Minibinder design against a Chloroflexota methylmalonyl-CoA epimerase

The site on this Chloroflexota methylmalonyl-CoA epimerase posed a problem of mixed chemistry. Leucines, phenylalanines and a proline lay among histidines and many charged side chains, so a binder had to cover nonpolar surface while leaving polar groups with water or a partner. All structures and binding outcomes described here were computed, and none was measured.

Target sequence: MPFKIDHIAIVVENIEDALHVYRDALGLPLERIEDVPIEGVRTAFLPLPNGGGEIELVQPTQPDTGVAKFLRKRGEGIHHICLTVNDIEAAMRTLSARGLQVLEETPRLGAQGQKYVFIHPKSAHGVLLELYEKPE

Starting binder sequence: DNRKRGDMTFDELMEYIDENLLFIYAFFSEREIRRLVRRFLREVFPSLSPELTWDEVGDVFARFAMRRWRRR

Co-folded model of the target and the binder:
Amino acid sequence: MPFKIDHIAIVVENIEDALHVYRDALGLPLERIEDVPIEGVRTAFLPLPNGGGEIELVQPTQPDTGVAKFLRKRGEGIHHICLTVNDIEAAMRTLSARGLQVLEETPRLGAQGQKYVFIHPKSAHGVLLELYEKPE
Amino acid sequence: DNRKRGDMTFDELMEYIDENLLFIYAFFSEREIRRLVRRFLREVFPSLSPELTWDEVGDVFARFAMRRWRRR
Repeated sequence: MPFKIDHIAIVVENIEDALHVYRDALGLPLERIEDVPIEGVRTAFLPLPNGGGEIELVQPTQPDTGVAKFLRKRGEGIHHICLTVNDIEAAMRTLSARGLQVLEETPRLGAQGQKYVFIHPKSAHGVLLELYEKPE
Repeated sequence: DNRKRGDMTFDELMEYIDENLLFIYAFFSEREIRRLVRRFLREVFPSLSPELTWDEVGDVFARFAMRRWRRR
């Protein structure tokens, strides 16, 4: 079951403009910016202190990407929230038994072997939830 | 959406996705979604119960699409 926020991803039109809020006003450090040209996005990573998770600002860099489509239809805002659990298969069973729509039948594997799944936003009042498996 | 599926067209499913499954564009470009919709309507939709609602078809589509998503 969830024990920590891993990250909150926010779609923005322009990272530099958003940094006025998240870095300059709120005081979160900018750890790095990654360009992912094949995905057509640019992401800024702003960690909270004391392992409190991070803010991820996601900007489309090409007009024909899914993130650009999301931005045109919904506008700027939270794209998804990622929560950590210590046992992804148990979480999937428990949450499905409680009536949530887990989108995957089996956990996905990330590049570093981490397991994750998504929960349909209809189960979470319009918020796309991601679950990441990490040890406590 | 409680409407019965009927003979849901490509354009109808695309509109449904844009209005009700917008989150899927976190994972796919619109071009990729168009390909998945064509494949879904060809390979999966004809075998679905005619009693399904549009929302139930949408749930099946979301699972179909997510099964085929891979981080690039």

The starting design had 72 residues. Its first helix laid L22, F23, Y25, A26 and F27 against the target, while D18, E30, D59, R67 and R72 formed salt bridges. Residues belong to the binder unless identified as the target's. Each mutant was made from, and compared with, the best design so far.

F23Y ranked far lower than the starting design. In helix 1, F23 had nestled against target L103, H120, P121 and L128. Tyrosine kept only the last two and formed a backbone-mediated hydrogen bond with target H79, while M66 also lost contact with target L103. A hydroxyl is costly to bury, and accommodating it may have shifted the ring.

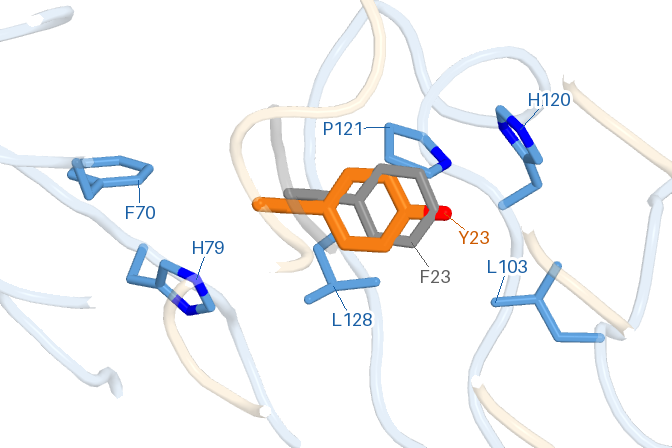
F23Y, with the old side chain in gray, the new one in orange, and target residues including H79, L103, H120, P121 and L128 in blue. Each close-up shows one of several predicted models, with close polar atoms joined by dashes; a bond that most other predictions lack is treated as absent in the text.

D18K+M66L was predicted to diminish binding sharply. D18 in helix 1 had paired with target K69, and M66 in helix 3 had rested on target L103 and made a backbone hydrogen bond with target R108. The mutant could not be placed reliably on the target. Repulsion between the new lysine and target K69 was plausible, but its effect could not be separated from that of the branched leucine.

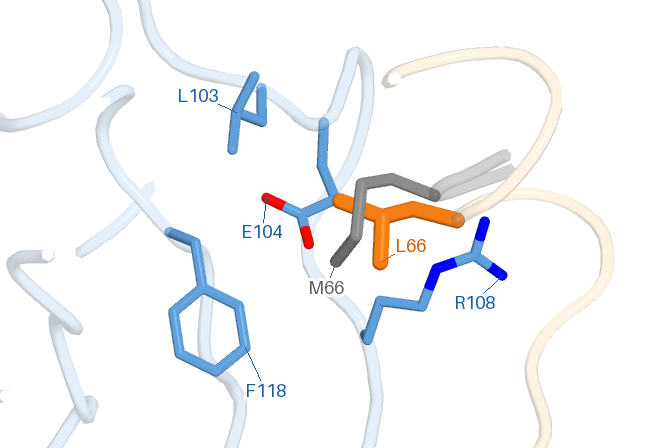
M66L, with target L103, E104, R108 and F118.

With Y25I, predicted affinity fell steeply. The helix 1 tyrosine had lain against target G66 and K69, and with isoleucine the binding arrangement became uncertain. Glycine leaves a helix surface open to a flat ring, which a shorter, branched side chain probably could not replace.

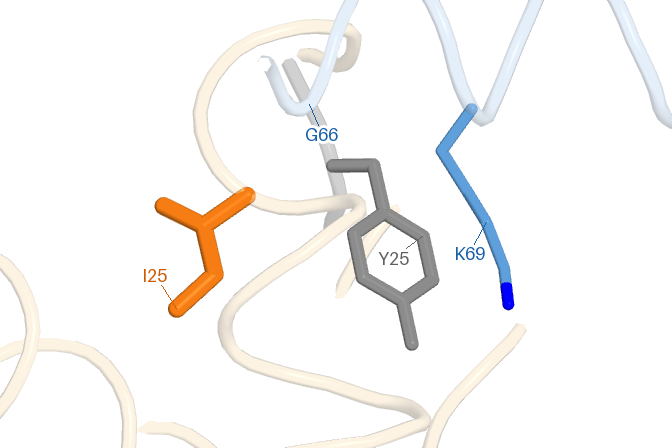
Y25I laid onto the earlier design's pose, with target G66 and K69.

P50G left the ranking essentially unchanged and was not kept. Neither residue at this loop position made lasting contact with the target. A salt bridge appeared between R31 and target D64 but brought no evident benefit.

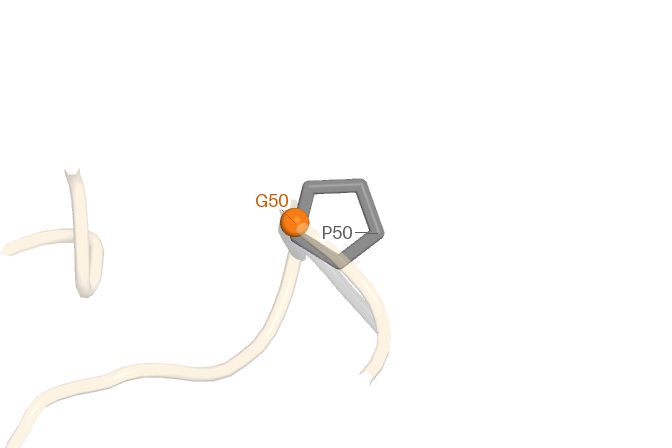
P50G, with no target residue close enough to draw.

D1S+R72N ranked higher and became the best design so far. Position 1 had no stable target contact before or after. At the opposite end, R72 had held target E39 through packing, a salt bridge and a backbone hydrogen bond, whereas asparagine only grazed target I38 and E39. These lost contacts did not explain the gain, and neither substitution could be credited alone.

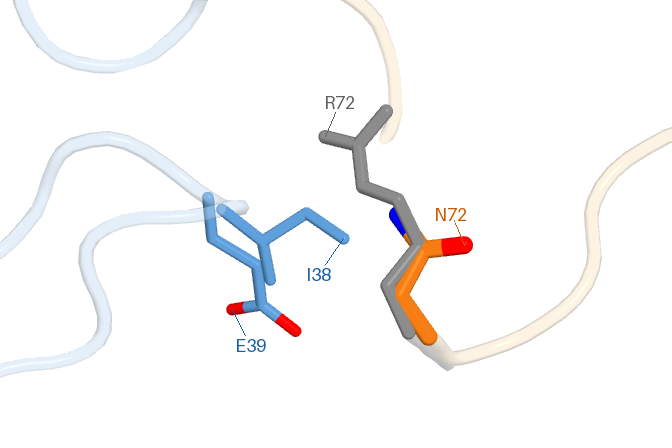
R72N, with target I38 and E39.

Predicted affinity rose with N20H+S29N, and both substitutions were carried forward. Position 20 in helix 1 did not engage the target in either form. In the following loop, S29 had skimmed target D64, T65 and G66, and the larger asparagine settled against target T65. That closer fit may have helped, though H20 could also have contributed.

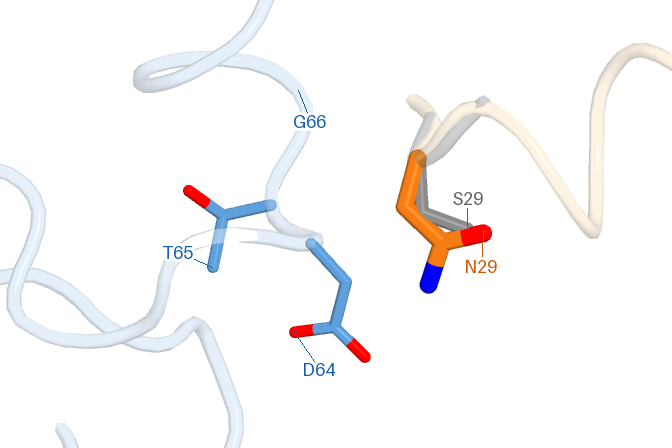
S29N, with target D64, T65 and G66.

L21Y+E51D was expected to hurt binding and was dropped. L21 in helix 1 had brushed target H120, and tyrosine added only a glancing contact with target K122. Loop position 51 remained unengaged. Elsewhere, E30 gained a salt bridge with target R72, but D59 lost its hydrogen bond to target Q101 and M66 its packing against target L103, suggesting that helix 3 sat less well.

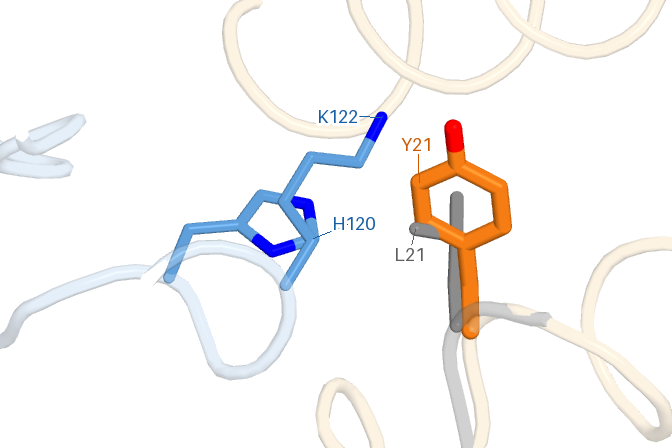
L21Y, with target H120 and K122.

E19D+M66Q ranked lower. In helix 1, D19 made faint contact with target K73, where E19 had lacked a regular partner. Q66 preserved the methionine's contacts and added a hydrogen bond to target R108, and E30 paired with target R72. However, F27 lost target L128 and D59 lost target Q101. A polar amide may have suited the surface of target L103 less than methionine did, although the pair left the cause unresolved.

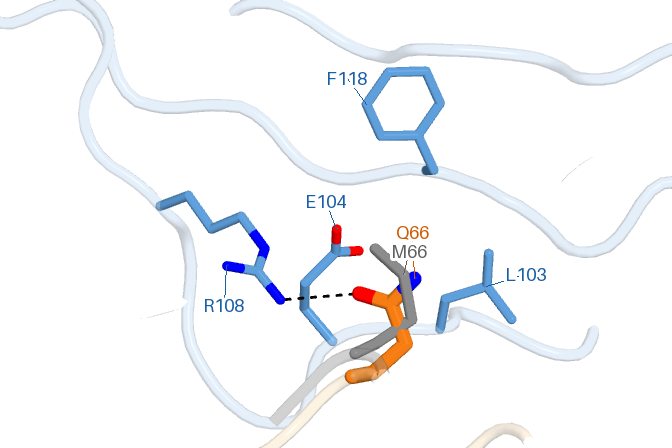
M66Q, with target L103, E104, R108 and F118.

For F23A+R31Y, predicted affinity fell a long way. No dependable model of the complex emerged. Alanine removed the ring that had contacted target L103, H120, P121 and L128, while R31 in helix 2 had held no consistent contact. The missing ring was the likelier cause, given F23Y, but it was not isolated here.

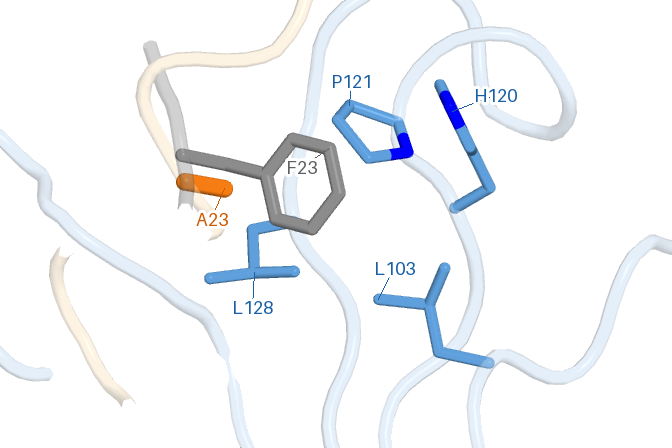
F23A, with target L103, H120, P121 and L128.

I33A was predicted to boost binding and joined the best design so far. Neither side chain at this helix 2 position engaged the target, yet D18 gained packing and a salt bridge with target K73. The benefit was presumably indirect: alanine favors helices and takes less room, which may have let the binder settle differently.

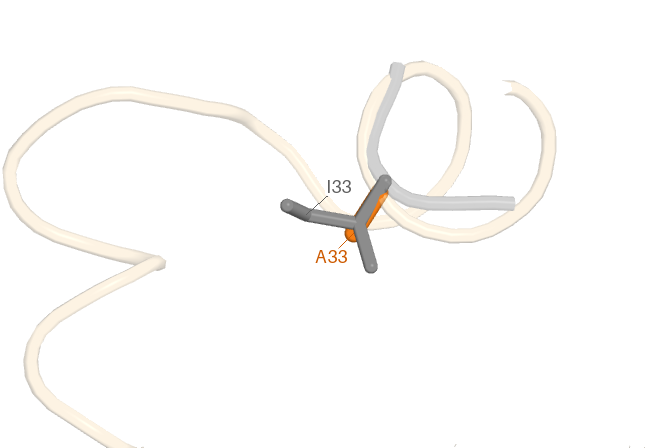
I33A, with no target residue close enough to draw.

N72R ranked about the same, so asparagine stayed. By this stage N72 rested against target E39, and the restored arginine did likewise, without its original salt bridge. In this background, the choice between them seemed to matter little.

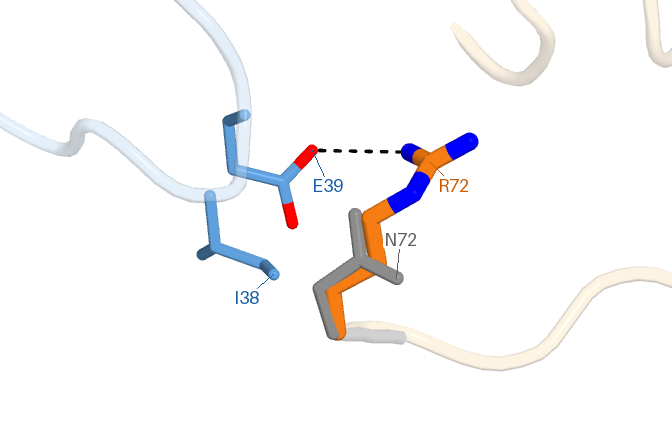
N72R, with target I38 and E39.

P50G+N72R made no appreciable difference to predicted affinity and was not adopted. Position 50 again stayed out of the interface. R72 added a salt bridge to the existing packing with target E39, and D55 formed another with target K122. Such surface ion pairs often yield little, because their charges already interact well with water.

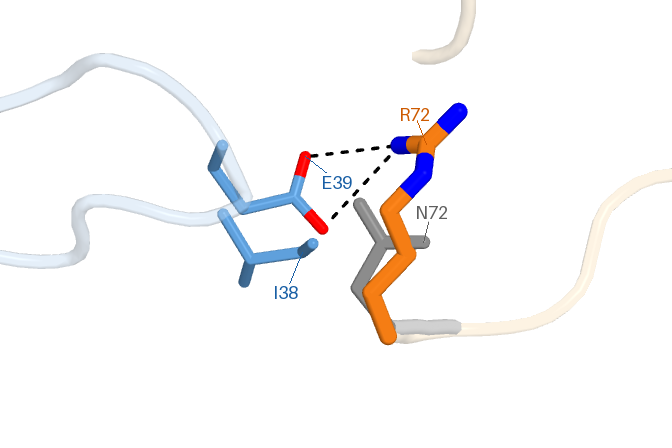
N72R from the double mutant, with target I38 and E39.

F27I ranked far lower. The helix 1 phenylalanine had spanned target F118 and L128, but isoleucine reached only the former, and the hydrogen bond from D59 to target Q101 disappeared. Nonpolar character alone was apparently insufficient without the ring's reach and flat shape.

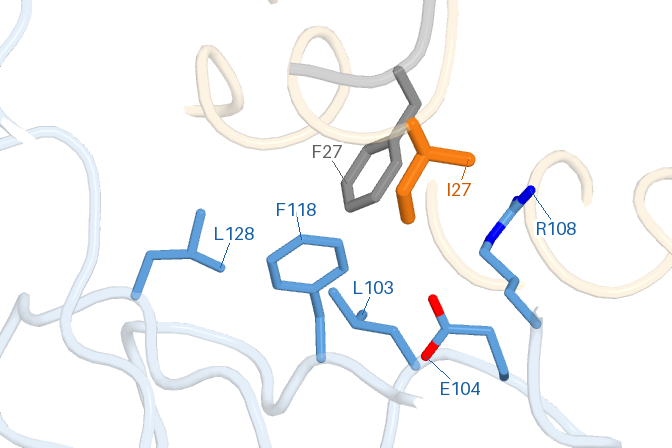
F27I, with target residues including L103, F118 and L128.

L22P+A62M was expected to hurt binding severely. L22 had fitted against target F70, K73 and R74, of which proline retained only the last. In helix 3, A62 had lightly touched target L103 and H120, and methionine grazed just the histidine. F23 lost target L103 and D59 lost target Q101, while new packing by Y25, A26 and W69 against target F70, H79 and Y116, respectively, did not compensate. Proline lacks the backbone NH that a helix uses for hydrogen bonding and probably distorted helix 1, though M62 may have shared the blame.

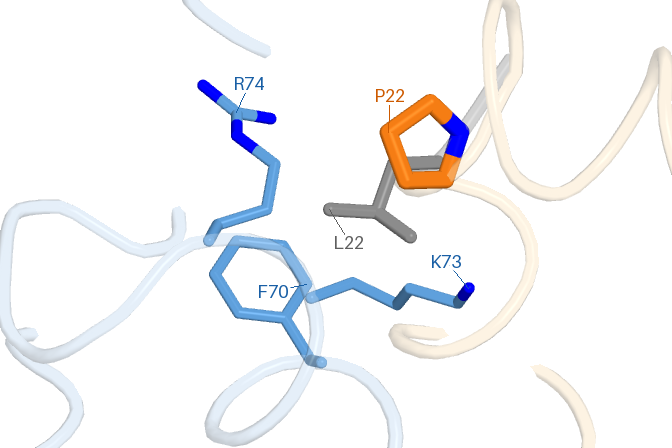
L22P, with target F70, K73 and R74.

With R71K, predicted affinity held level, and arginine was retained. Both side chains in the terminal loop made only marginal contact with target Y116, so the substitution preserved the charge and had little to disturb.

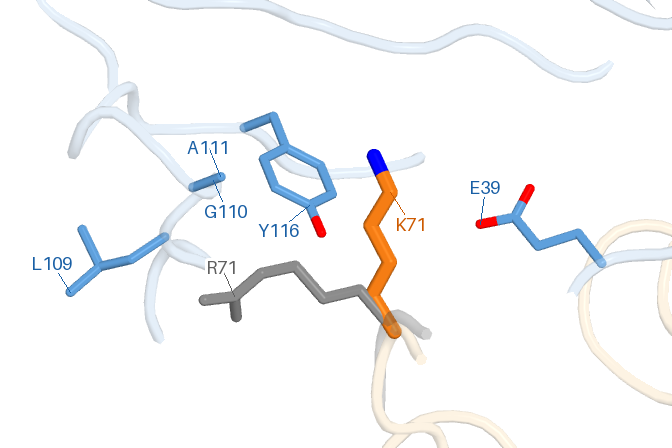
R71K, with target residues including E39 and Y116.

F23T+A26Y was predicted to diminish binding greatly. Of the phenylalanine's partners, threonine kept only target P121. One helical turn away, A26 had just reached target H79 and L128, whereas tyrosine pressed against target F70, H79, P121 and L128 and hydrogen-bonded to target R74. F27 gained target L103, W69 gained target F118, and E30 made a backbone hydrogen bond with target D64. Meanwhile, D18 lost its salt bridge with target K73 and L22 its contact with target F70. The new ring seemed to rearrange the interface without making up for F23, although either substitution could have done harm.

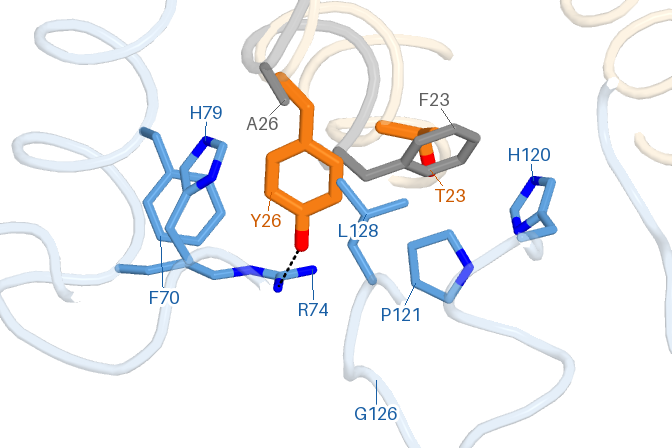
F23T+A26Y, with target residues including F70, R74, H79, P121 and L128.

The best design overall carried D1S+N20H+S29N+I33A+R72N. It ranked far higher than the start, and its interface was predicted with confidence.

Final binder sequence: SNRKRGDMTFDELMEYIDEHLLFIYAFFNEREARRLVRRFLREVFPSLSPELTWDEVGDVFARFAMRRWRRN

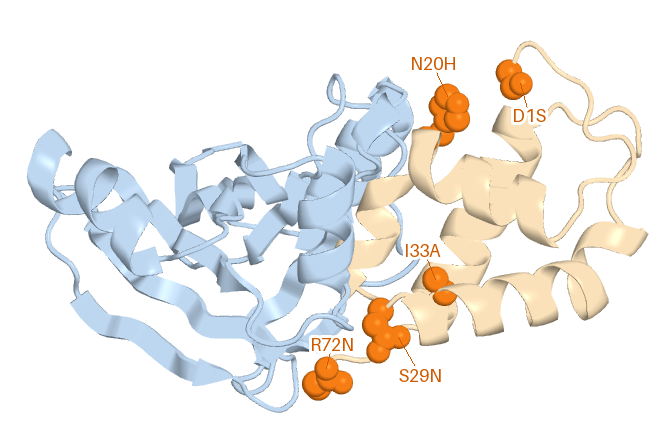
The final complex, with the target in pale blue, the binder in pale orange and side chains that differ from the start as orange spheres.

The predictions favored an intact nonpolar face on helix 1: leucine at 22 against target F70, K73 and R74, phenylalanine at 23 against target L103, H120, P121 and L128, tyrosine at 25 over target G66 and K69, and phenylalanine at 27 across target F118 and L128. Around it, the best design kept acidic D18, E30 and D59 opposite target lysines, R67 opposite target E105, M66 on target L103 and W69 on target R108, although none of these was tested alone. Gains came outside that face, from alanine at 33 and from two pairs, one of which put asparagine against target T65. The predictions argued against trading the helix 1 rings for smaller side chains or adding a hydroxyl at 23. Less certainly, since they came in pairs, lysine at 18, proline at 22, tyrosine at 21 or 26 and replacements for M66 were disfavored too. Extra salt bridges or hydrogen bonds did not reliably raise predicted affinity, and mutants that gained them at the expense of existing packing ranked lower.